The target is the bacterial phage-like element PBSX protein XkdR.

Target sequence: MRLSEAIKHLAVGAVDAESPVELLPAEVVSVSPVEIKLKENSKLIIPEDAIIIPKRMQSGGDDALEPGDRLMTAALTGGQSFFILDKV

Starting antibody Fv, numbered sequentially along each chain: VH: QVQLVQSGAEVKKPGASVKVSCKGSGYTFAHSILHWVRQAPGQRLEWIGEILPLDGEAKYNQKFKGRVTLTVDISASTAYMELSSLRSEDTAVYYCARPELALEEGKPKYIWGQGTLVTVSS VL: DVVMTQSPLSLPVTPGEPASISCRSSQSLSSNGKNRSVNWYLQKPGQSPQLLIYGNSNRASGVPDRFSGSGSGTDFTLKISRVEAEDVGVYYCMQRSQYPRTFGQGTKVEIK

Predicted complex (target, then binder):
């Protein structure tokens, strides 16, 4: 999924769910499987199947994730899925 | 409350196809990966594949590639697993499942459908 | 495919006693030593599976602290410090490091 498509889907989801989009800094914990933790809540290690990863950052992609990579993510408030936007 | 409700039991003959549905409620259906897993009688659990409803992209266990198709209908909040060219060894309970995060606890769990028994017999 | 091999396959236990279940992978799951590769599930009689442990050692939501997981590389262990009657069922390990995701054979835990 391209970043522009992810932004469109988040915007539509925010309207449909009447929930704001939050921008959430995160860090990559592992990459096989991919897991991340949020900077604001480091107790929660988010499993790969709750993360939406751009194709370029998937295994074999041009910008594949590595442990320790710093990320900006997006989610609906109270949301269960985390969209990786980019490395920061 | 989050629920996954599957279609009812099916009896099929060898060579036929079956399509199991899984309706999600209580969460943003489009944003959550949905897994399909089966369990034949007395056998281990077996991962069939997963799909992200948002873009319809699926990953398949290669064992089933060519016979299984995962699809979604976002407007109906429903996922489908279709298995073709059925054999007797495809007799199993088929589950859909998704991750759920207990955000206040900082821990995951899974929500599973109730299971759909598919029986393949001549 | 990564083959997951559980031991024992049947584990009768006395209530209040500890239990230990082993799971071995056919290849190492510790790329860079940082992979969190193995989940443990319990399937109680007549129920869907439930997550107990994720990422080798972390308890899932609602799981009592008598359950613990450990391991890396090819060897992974689930321990129950004091088995209770509600712990009966079939325990499965699953690797999530590689596609396809694969499960062990299951270990049936029952009260003797």
């Amino acid at each position: 999924m391209r970043l522009s498509e992810a932004i469109k889907h988040l915007a539509v989801g925010a309207v449909d769910a009447e929930s704001p989009v939050e921008l959430l800094p995160a860090e990559v914990v592992s990459v096989s499987p991919v897991e991340i933790k949020l900077k604001e809540n480091s107790k929660l290690i988010i499993p790969e199947d709750a993360i939406i990863i751009p194709k370029r950052m998937q295994s074999g992609g041009d910008d594949a994730l590595e442990p320790g990579d710093r990320l900006m993510t997006a989610a609906l408030t109270g949301g269960q899925s985390f969209f990786i936007l980019d490395k920061v | 409350q989050v629920q996954l409700v599957q279609s009812g039991a099916e009896v099929k003959k060898p060579g036929a196809s079956v399509k199991v549905s899984c309706k999600g409620s209580g969460y943003t259906f489009a944003h959550s990966i949905l897994h399909w897993v089966r369990q034949a009688p007395g056998q281990r659990l077996e991962w069939i594949g997963e799909i992200l409803p948002l873009d319809g992209e699926a990953k398949y266990n290669q064992k089933f590639k060519g016979r299984v198709t995962l699809t979604v209908d976002i407007s109906a909040s429903t996922a489908y697993m279709e298995l073709s060219s059925l054999r007797s060894e495809d007799t199993a309970v088929y589950y859909c499942a998704r991750p759920e995060l207990a955000l206040e606890e900082g821990k995951p769990k899974y929500i599973w459908g109730q299971g759909t028994l598919v029986t393949v017999s001549s | 495919d990564v083959v997951m091999t559980q031991s024992p396959l049947s584990l009768p236990v006395t209530p209040g006693e500890p239990a230990s279940i082993s799971c071995r992978s056919s290849q190492s799951l510790s790329s860079n030593g940082k992979n969190r590769s193995v989940n443990w599930y319990l399937q109680k009689p007549g129920q869907s599976p439930q997550l107990l442990i994720y990422g080798n050692s972390n308890r899932a939501s609602g799981v009592p602290d008598r359950f613990s997981g450990s391991g890396s590389g090819t060897d992974f262990t689930l321990k129950i410090s004091r088995v209770e009657a509600e712990d009966v069922g079939v325990y499965y390990c699953m690797q999530r490091s590689q596609y396809p995701r694969t499960f062990g054979q299951g270990t049936k835990v029952e009260i003797k």

All structures and outcomes here are computed predictions, and no binding was measured.

## Step 1: VH G106E and VL N35H

Q: What do VH G106E and VL N35H together do to affinity for the target?

A: They lower predicted affinity sharply, and neither is kept. VH G106 in CDR-H3 only grazes target K43 and L44, while VL N35 in CDR-L1 rests against target S32. The variant cannot be placed on the target with confidence, so its contacts are unknown, and the loss cannot be assigned to either replacement.

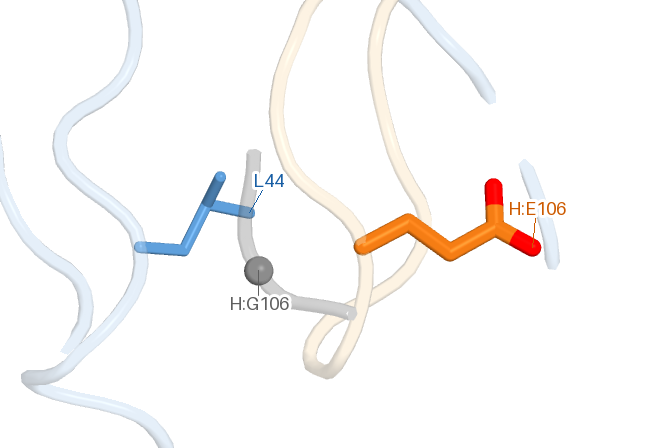
VH G106E, laid onto the earlier design's pose near target L44, with the old side chain gray, the new one orange and the target blue. Only one of the repeated predictions is pictured each time, with dashes for its possible hydrogen bonds; the text goes by what most predictions agree on, which may be fewer bonds.

## Step 2: VL N32D

Q: After VL N32D, how well does the antibody bind?

A: It is predicted to bind better, and this becomes the best design so far. The asparagine in CDR-L1 makes no steady contact, whereas the aspartate sits against target V31. The two side chains are similar in size, so the new charge may favor a closer placement of the loop. That apparently outweighs a lost hydrogen bond from VL S97 to the backbone of target S32.

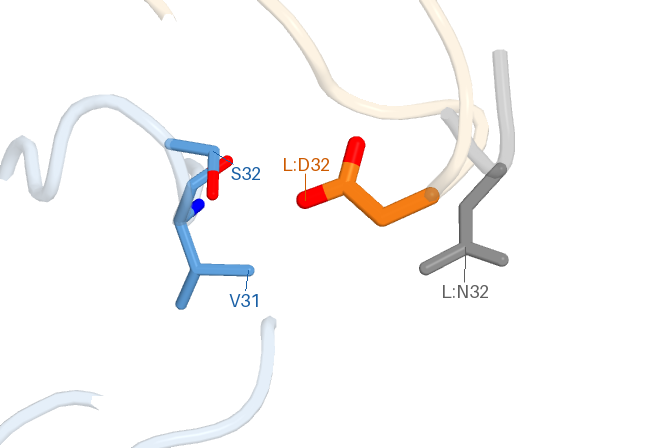
VL N32D with target V31 and S32.

## Step 3: VH S32L

Q: Would you estimate that VH S32L improves, impairs or maintains binding?

A: It likely maintains predicted binding, and it is not carried forward. The CDR-H1 serine only brushes target S81, while the larger leucine lies against both target A50 and S81. VH Y27 also gains contact with target G13, A17 and T77, and VH H35 stops packing against target D49. Added contact alone evidently need not make a better design.

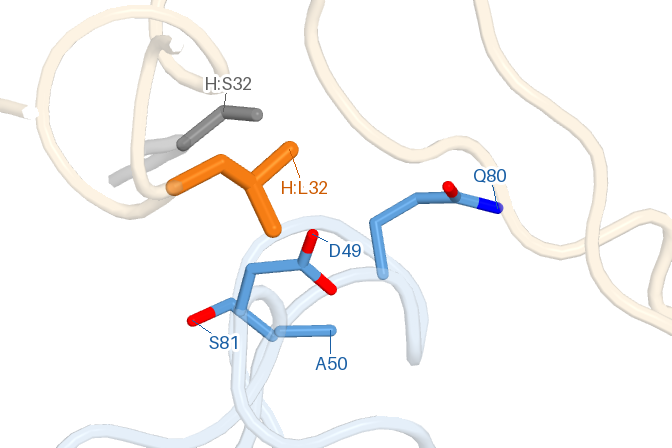
VH S32L with target D49, A50, Q80 and S81.

## Step 4: VL R96S

Q: Can VL R96S be regarded as beneficial for engaging the target?

A: No, it is predicted to be highly detrimental, so the arginine stays. VL R96 in CDR-L3 leans on target P33 and forms a salt bridge with target E35. Serine is short and uncharged, losing the bridge and scarcely reaching the proline, which probably accounts for the drop. Elsewhere, VL R101 gains a salt bridge to target D49, but VH E50 also brings a like charge close to that aspartate.

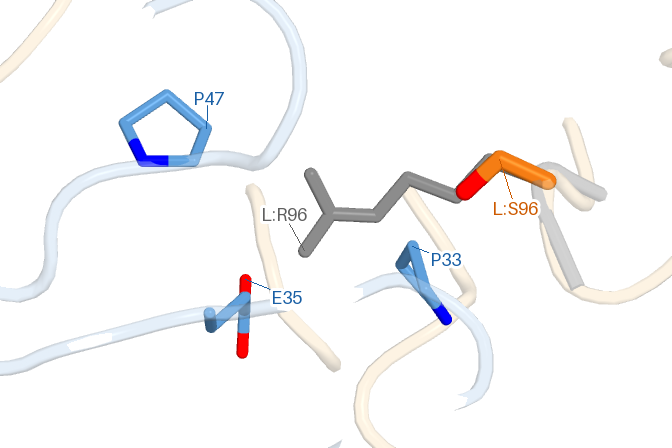
VL R96S with target P33, E35 and P47.

## Step 5: VL S97G

Q: What does VL S97G do to affinity for the target?

A: It greatly lowers computed affinity and is set aside. In the best design so far, this CDR-L3 serine only skims target S32 and P33, and the glycine actually gains a backbone hydrogen bond to target S32. These local contacts do not explain the loss. Glycine may loosen the loop, and a close approach of VH E50 to target D49 may add repulsion.

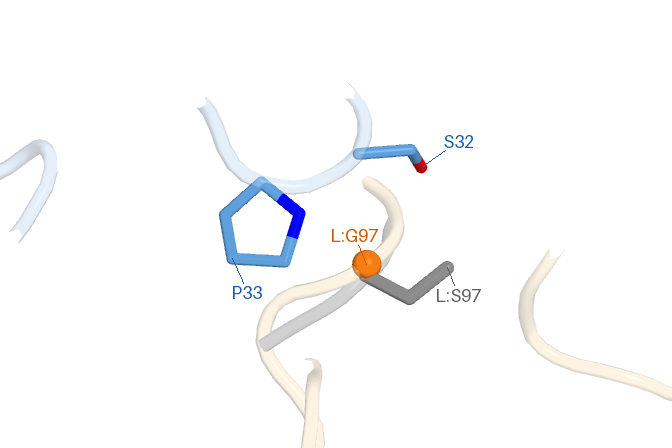
VL S97G with target S32 and P33.

## Step 6: VH S32L and VH P108I

Q: After VH S32L and VH P108I, how well does the antibody bind?

A: It is expected to bind better, and both join VL N32D in the best design so far. VH L32 again meets target A50 and S81. In CDR-H3, VH I108 settles against target P47, which the proline hardly reached. VH I33 gains a backbone-to-backbone hydrogen bond with target D49, and VL N35 bonds to the backbone of target S32.

Since VH S32L alone changes little, the gain points to VH P108I, at least alongside the leucine. Its branched hydrocarbon side chain plausibly suits the nonpolar ring of target P47.

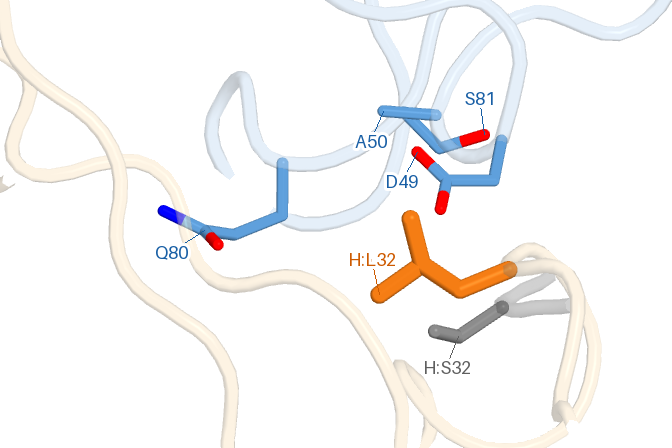
VH S32L with target D49, A50, Q80 and S81.

## Step 7: VL R96Y and VL S97F

Q: Would you expect VL R96Y with VL S97F to improve, impair or maintain binding?

A: The pair is predicted to impair it severely and is dropped. Tyrosine keeps the contact with target P33 but has no positive charge for target E35. Phenylalanine loses the serine's hydrogen bond to the backbone of target S32. The salt bridge from VL R101 to target E48 also disappears, as does the packing of VL R36 against target S30 and I45. Aromatic bulk seems ill suited to this polar network, though the two replacements' effects cannot be separated.

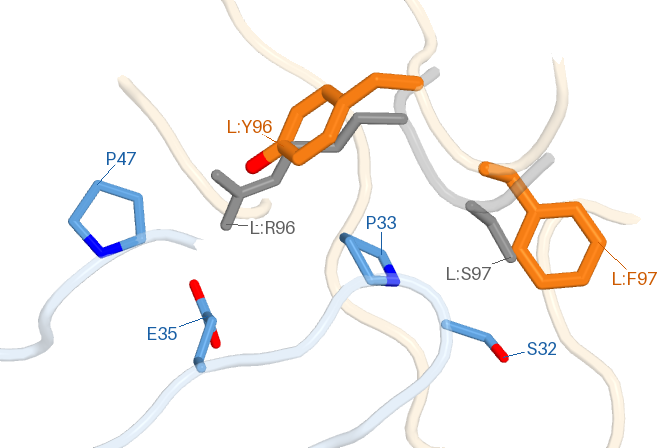
VL R96Y and VL S97F with target S32, P33, E35 and P47.

## Step 8: VH L32H

Q: Can VH L32H be considered beneficial for engaging the target?

A: Yes, it is predicted to be beneficial, and histidine takes over in the best design so far. Where leucine lies against target A50 and S81, histidine contacts target T77 and Q80 and hydrogen bonds to the threonine. A ring that can both pack and hydrogen bond may suit these polar neighbors better.

VH H31 also gains a hydrogen bond to target T77, VH H35 regains its packing against target D49, and VH L101 reaches target L44. The hydrogen bonds gained by VH I33 and VL N35 in step 6 are lost.

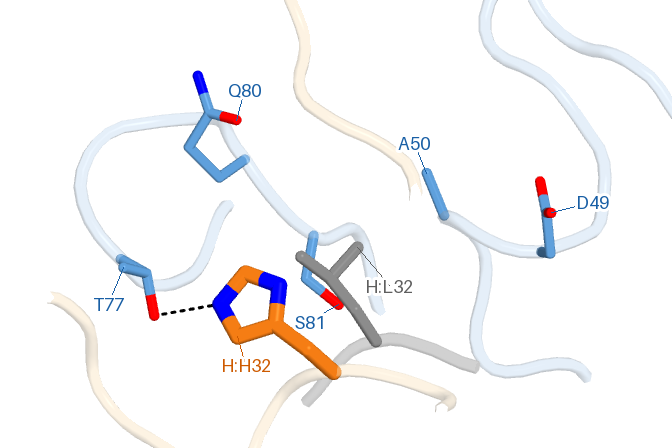
VH L32H with target D49, A50, T77, Q80 and S81.

## Step 9: VL R96G

Q: What does VL R96G do to affinity for the target?

A: It lowers modelled affinity steeply and is not kept. Without a side chain, the position loses its salt bridge to target E35 and most of its contact with target P33. CDR-L1 suffers too, as VL S31 and D32 lose hydrogen bonds to target S32. Together with the serine and tyrosine variants, this suggests that arginine's combination of reach and charge matters here.

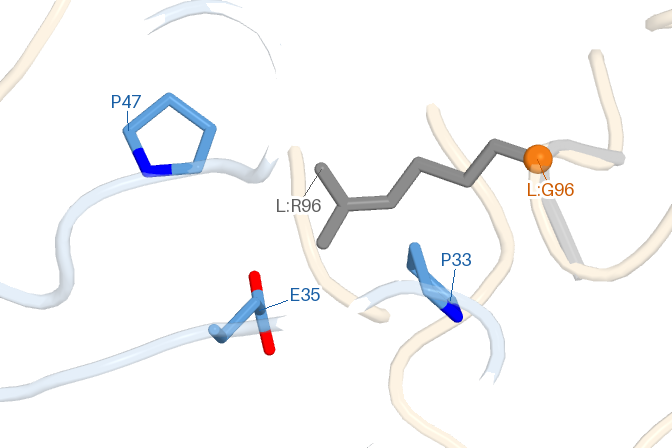
VL R96G with target P33, E35 and P47.

## Step 10: VH L101S

Q: After VH L101S, how well does the antibody bind?

A: It is predicted to bind far less well, so the leucine remains. This CDR-H3 residue nestles among target L44, I46, P47, A50, Q80 and F82, and its backbone hydrogen bonds to target Q80. The serine variant yields no reliable bound structure. A small polar side chain would presumably leave this largely hydrophobic pocket unfilled.

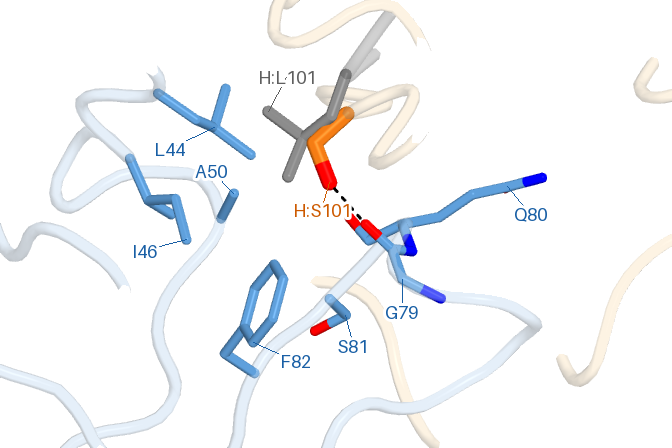
VH L101S with target L44, I46, A50, G79, Q80, S81 and F82.

## Step 11: VL S37I and VL R101K

Q: Would you estimate that VL S37I with VL R101K improves, impairs or maintains binding?

A: The pair likely impairs predicted binding, and neither is retained. VL S37 in CDR-L1 lightly touches target S32 and P33, and VL R101 in CDR-L3 forms a salt bridge with target E48. Neither new residue holds a steady contact. Lysine keeps the charge but may lack the reach and hydrogen bonding geometry of arginine. The isoleucine could also contribute, since VL S31 and D32 in its loop lose contacts with target S32 and V31, respectively.

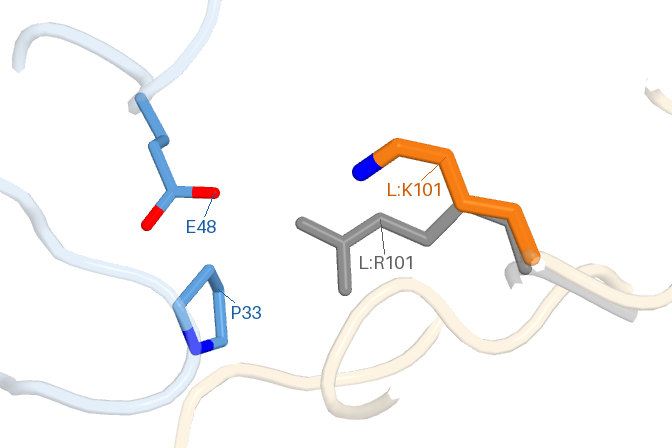
VL R101K with target P33 and E48.

## Step 12: VL S97R

Q: Can VL S97R be regarded as beneficial for engaging the target?

A: No, it is computed to be very detrimental, and the serine stays. Arginine still hydrogen bonds to target S32 and also presses against it, but the bond made by the serine's backbone is gone. VL S31 loses its hydrogen bond to target S32, and VL D32 loses its hold on target V31. The long side chain may crowd CDR-L1 away from this target loop.

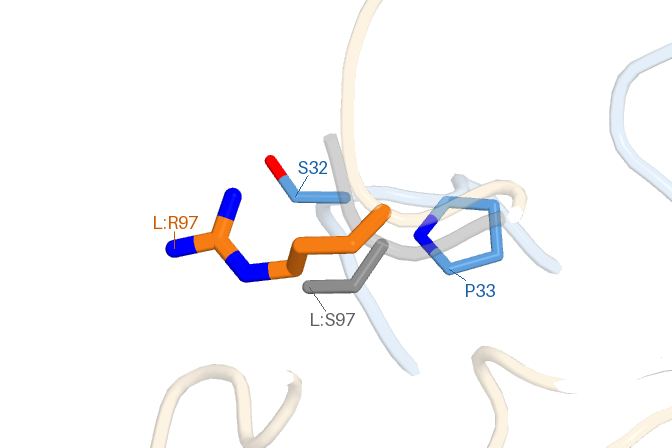
VL S97R with target S32 and P33.

## Step 13: VH R98H

Q: What does VH R98H do to affinity for the target?

A: It cuts predicted affinity heavily and is discarded. The arginine at the base of CDR-H3 makes only glancing contact with target Q80, and histidine makes no steady contact, which seems too small a change to explain the result. However, VH H32 loses both its hydrogen bond and its packing with target T77. The arginine may therefore act indirectly, by holding CDR-H1 in position.

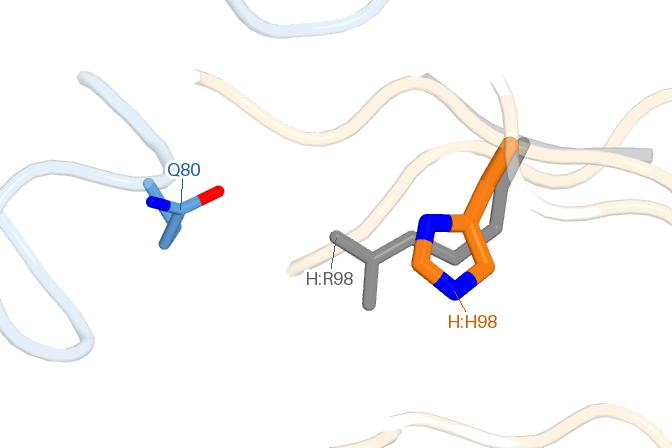
VH R98H with target Q80.

## Step 14: VH I108P

Q: After VH I108P, how well does the antibody bind?

A: It is expected to bind less well, so the isoleucine is kept. Returning to proline leaves only faint contact with target P47, and VH L101 no longer rests against target L44, A50 and F82. This single replacement supports the reading of step 6: isoleucine appears both to cover target P47 and to help seat VH L101.

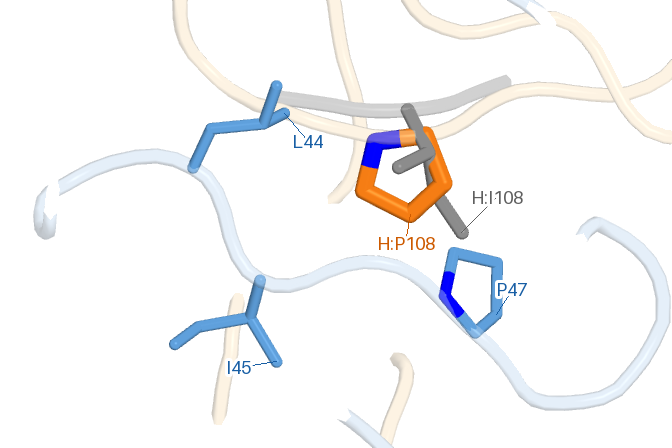
VH I108P with target L44, I45 and P47.

## Step 15: VH L101E

Q: Would you expect VH L101E to improve, impair or maintain binding?

A: It is predicted to impair binding greatly and is not adopted. As with serine here, no dependable bound structure emerges. Glutamate would bring a charge among nonpolar target residues such as L44, I46 and F82, where shedding its water is probably costly.

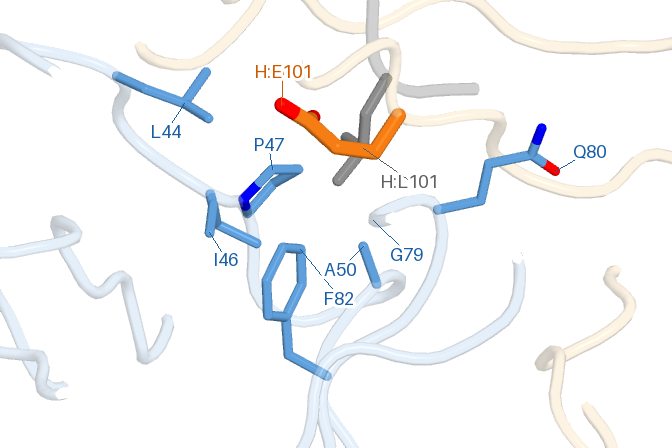
VH L101E with target L44, I46, P47, A50, G79, Q80 and F82.

## The best design overall

The design from step 8 ranks highest in the series and is predicted to bind far better than the start. It differs from the start by VH S32H, VH P108I and VL N32D.

Final sequence: VH: QVQLVQSGAEVKKPGASVKVSCKGSGYTFAHHILHWVRQAPGQRLEWIGEILPLDGEAKYNQKFKGRVTLTVDISASTAYMELSSLRSEDTAVYYCARPELALEEGKIKYIWGQGTLVTVSS VL: DVVMTQSPLSLPVTPGEPASISCRSSQSLSSDGKNRSVNWYLQKPGQSPQLLIYGNSNRASGVPDRFSGSGSGTDFTLKISRVEAEDVGVYYCMQRSQYPRTFGQGTKVEIK

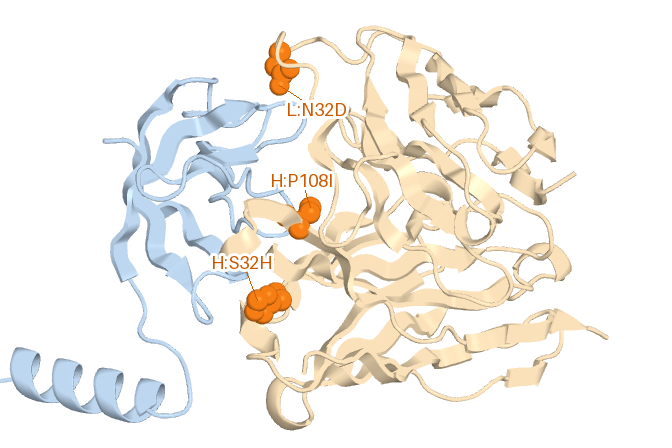
The whole final complex, with the target pale blue, the binder pale orange and the side chains that differ from the start as orange spheres.

## What this target wants from a binder

On VH, the predictions favor a hydrophobic anchor, with L101 in the pocket lined by target L44, I46, P47, A50 and F82, and I108 beside it on target P47. They prefer histidine at VH position 32 for hydrogen bonding to target T77, apparently supported by VH R98. VH H35 and Y110 hydrogen bond to target D49, and VH E57 pairs with target K55, though these positions are untested.

On VL, they favor arginines facing the target's acids: R96 at target E35 and, less certainly, R101 at target E48. Along the target loop from V31 to P33, they prefer small polar side chains, namely VL D32 and S97.

The predictions argue against a polar or charged residue at VH position 101, proline at VH position 108, histidine at VH position 98, loss of the charge at VL position 96, and either glycine or bulk at VL position 97.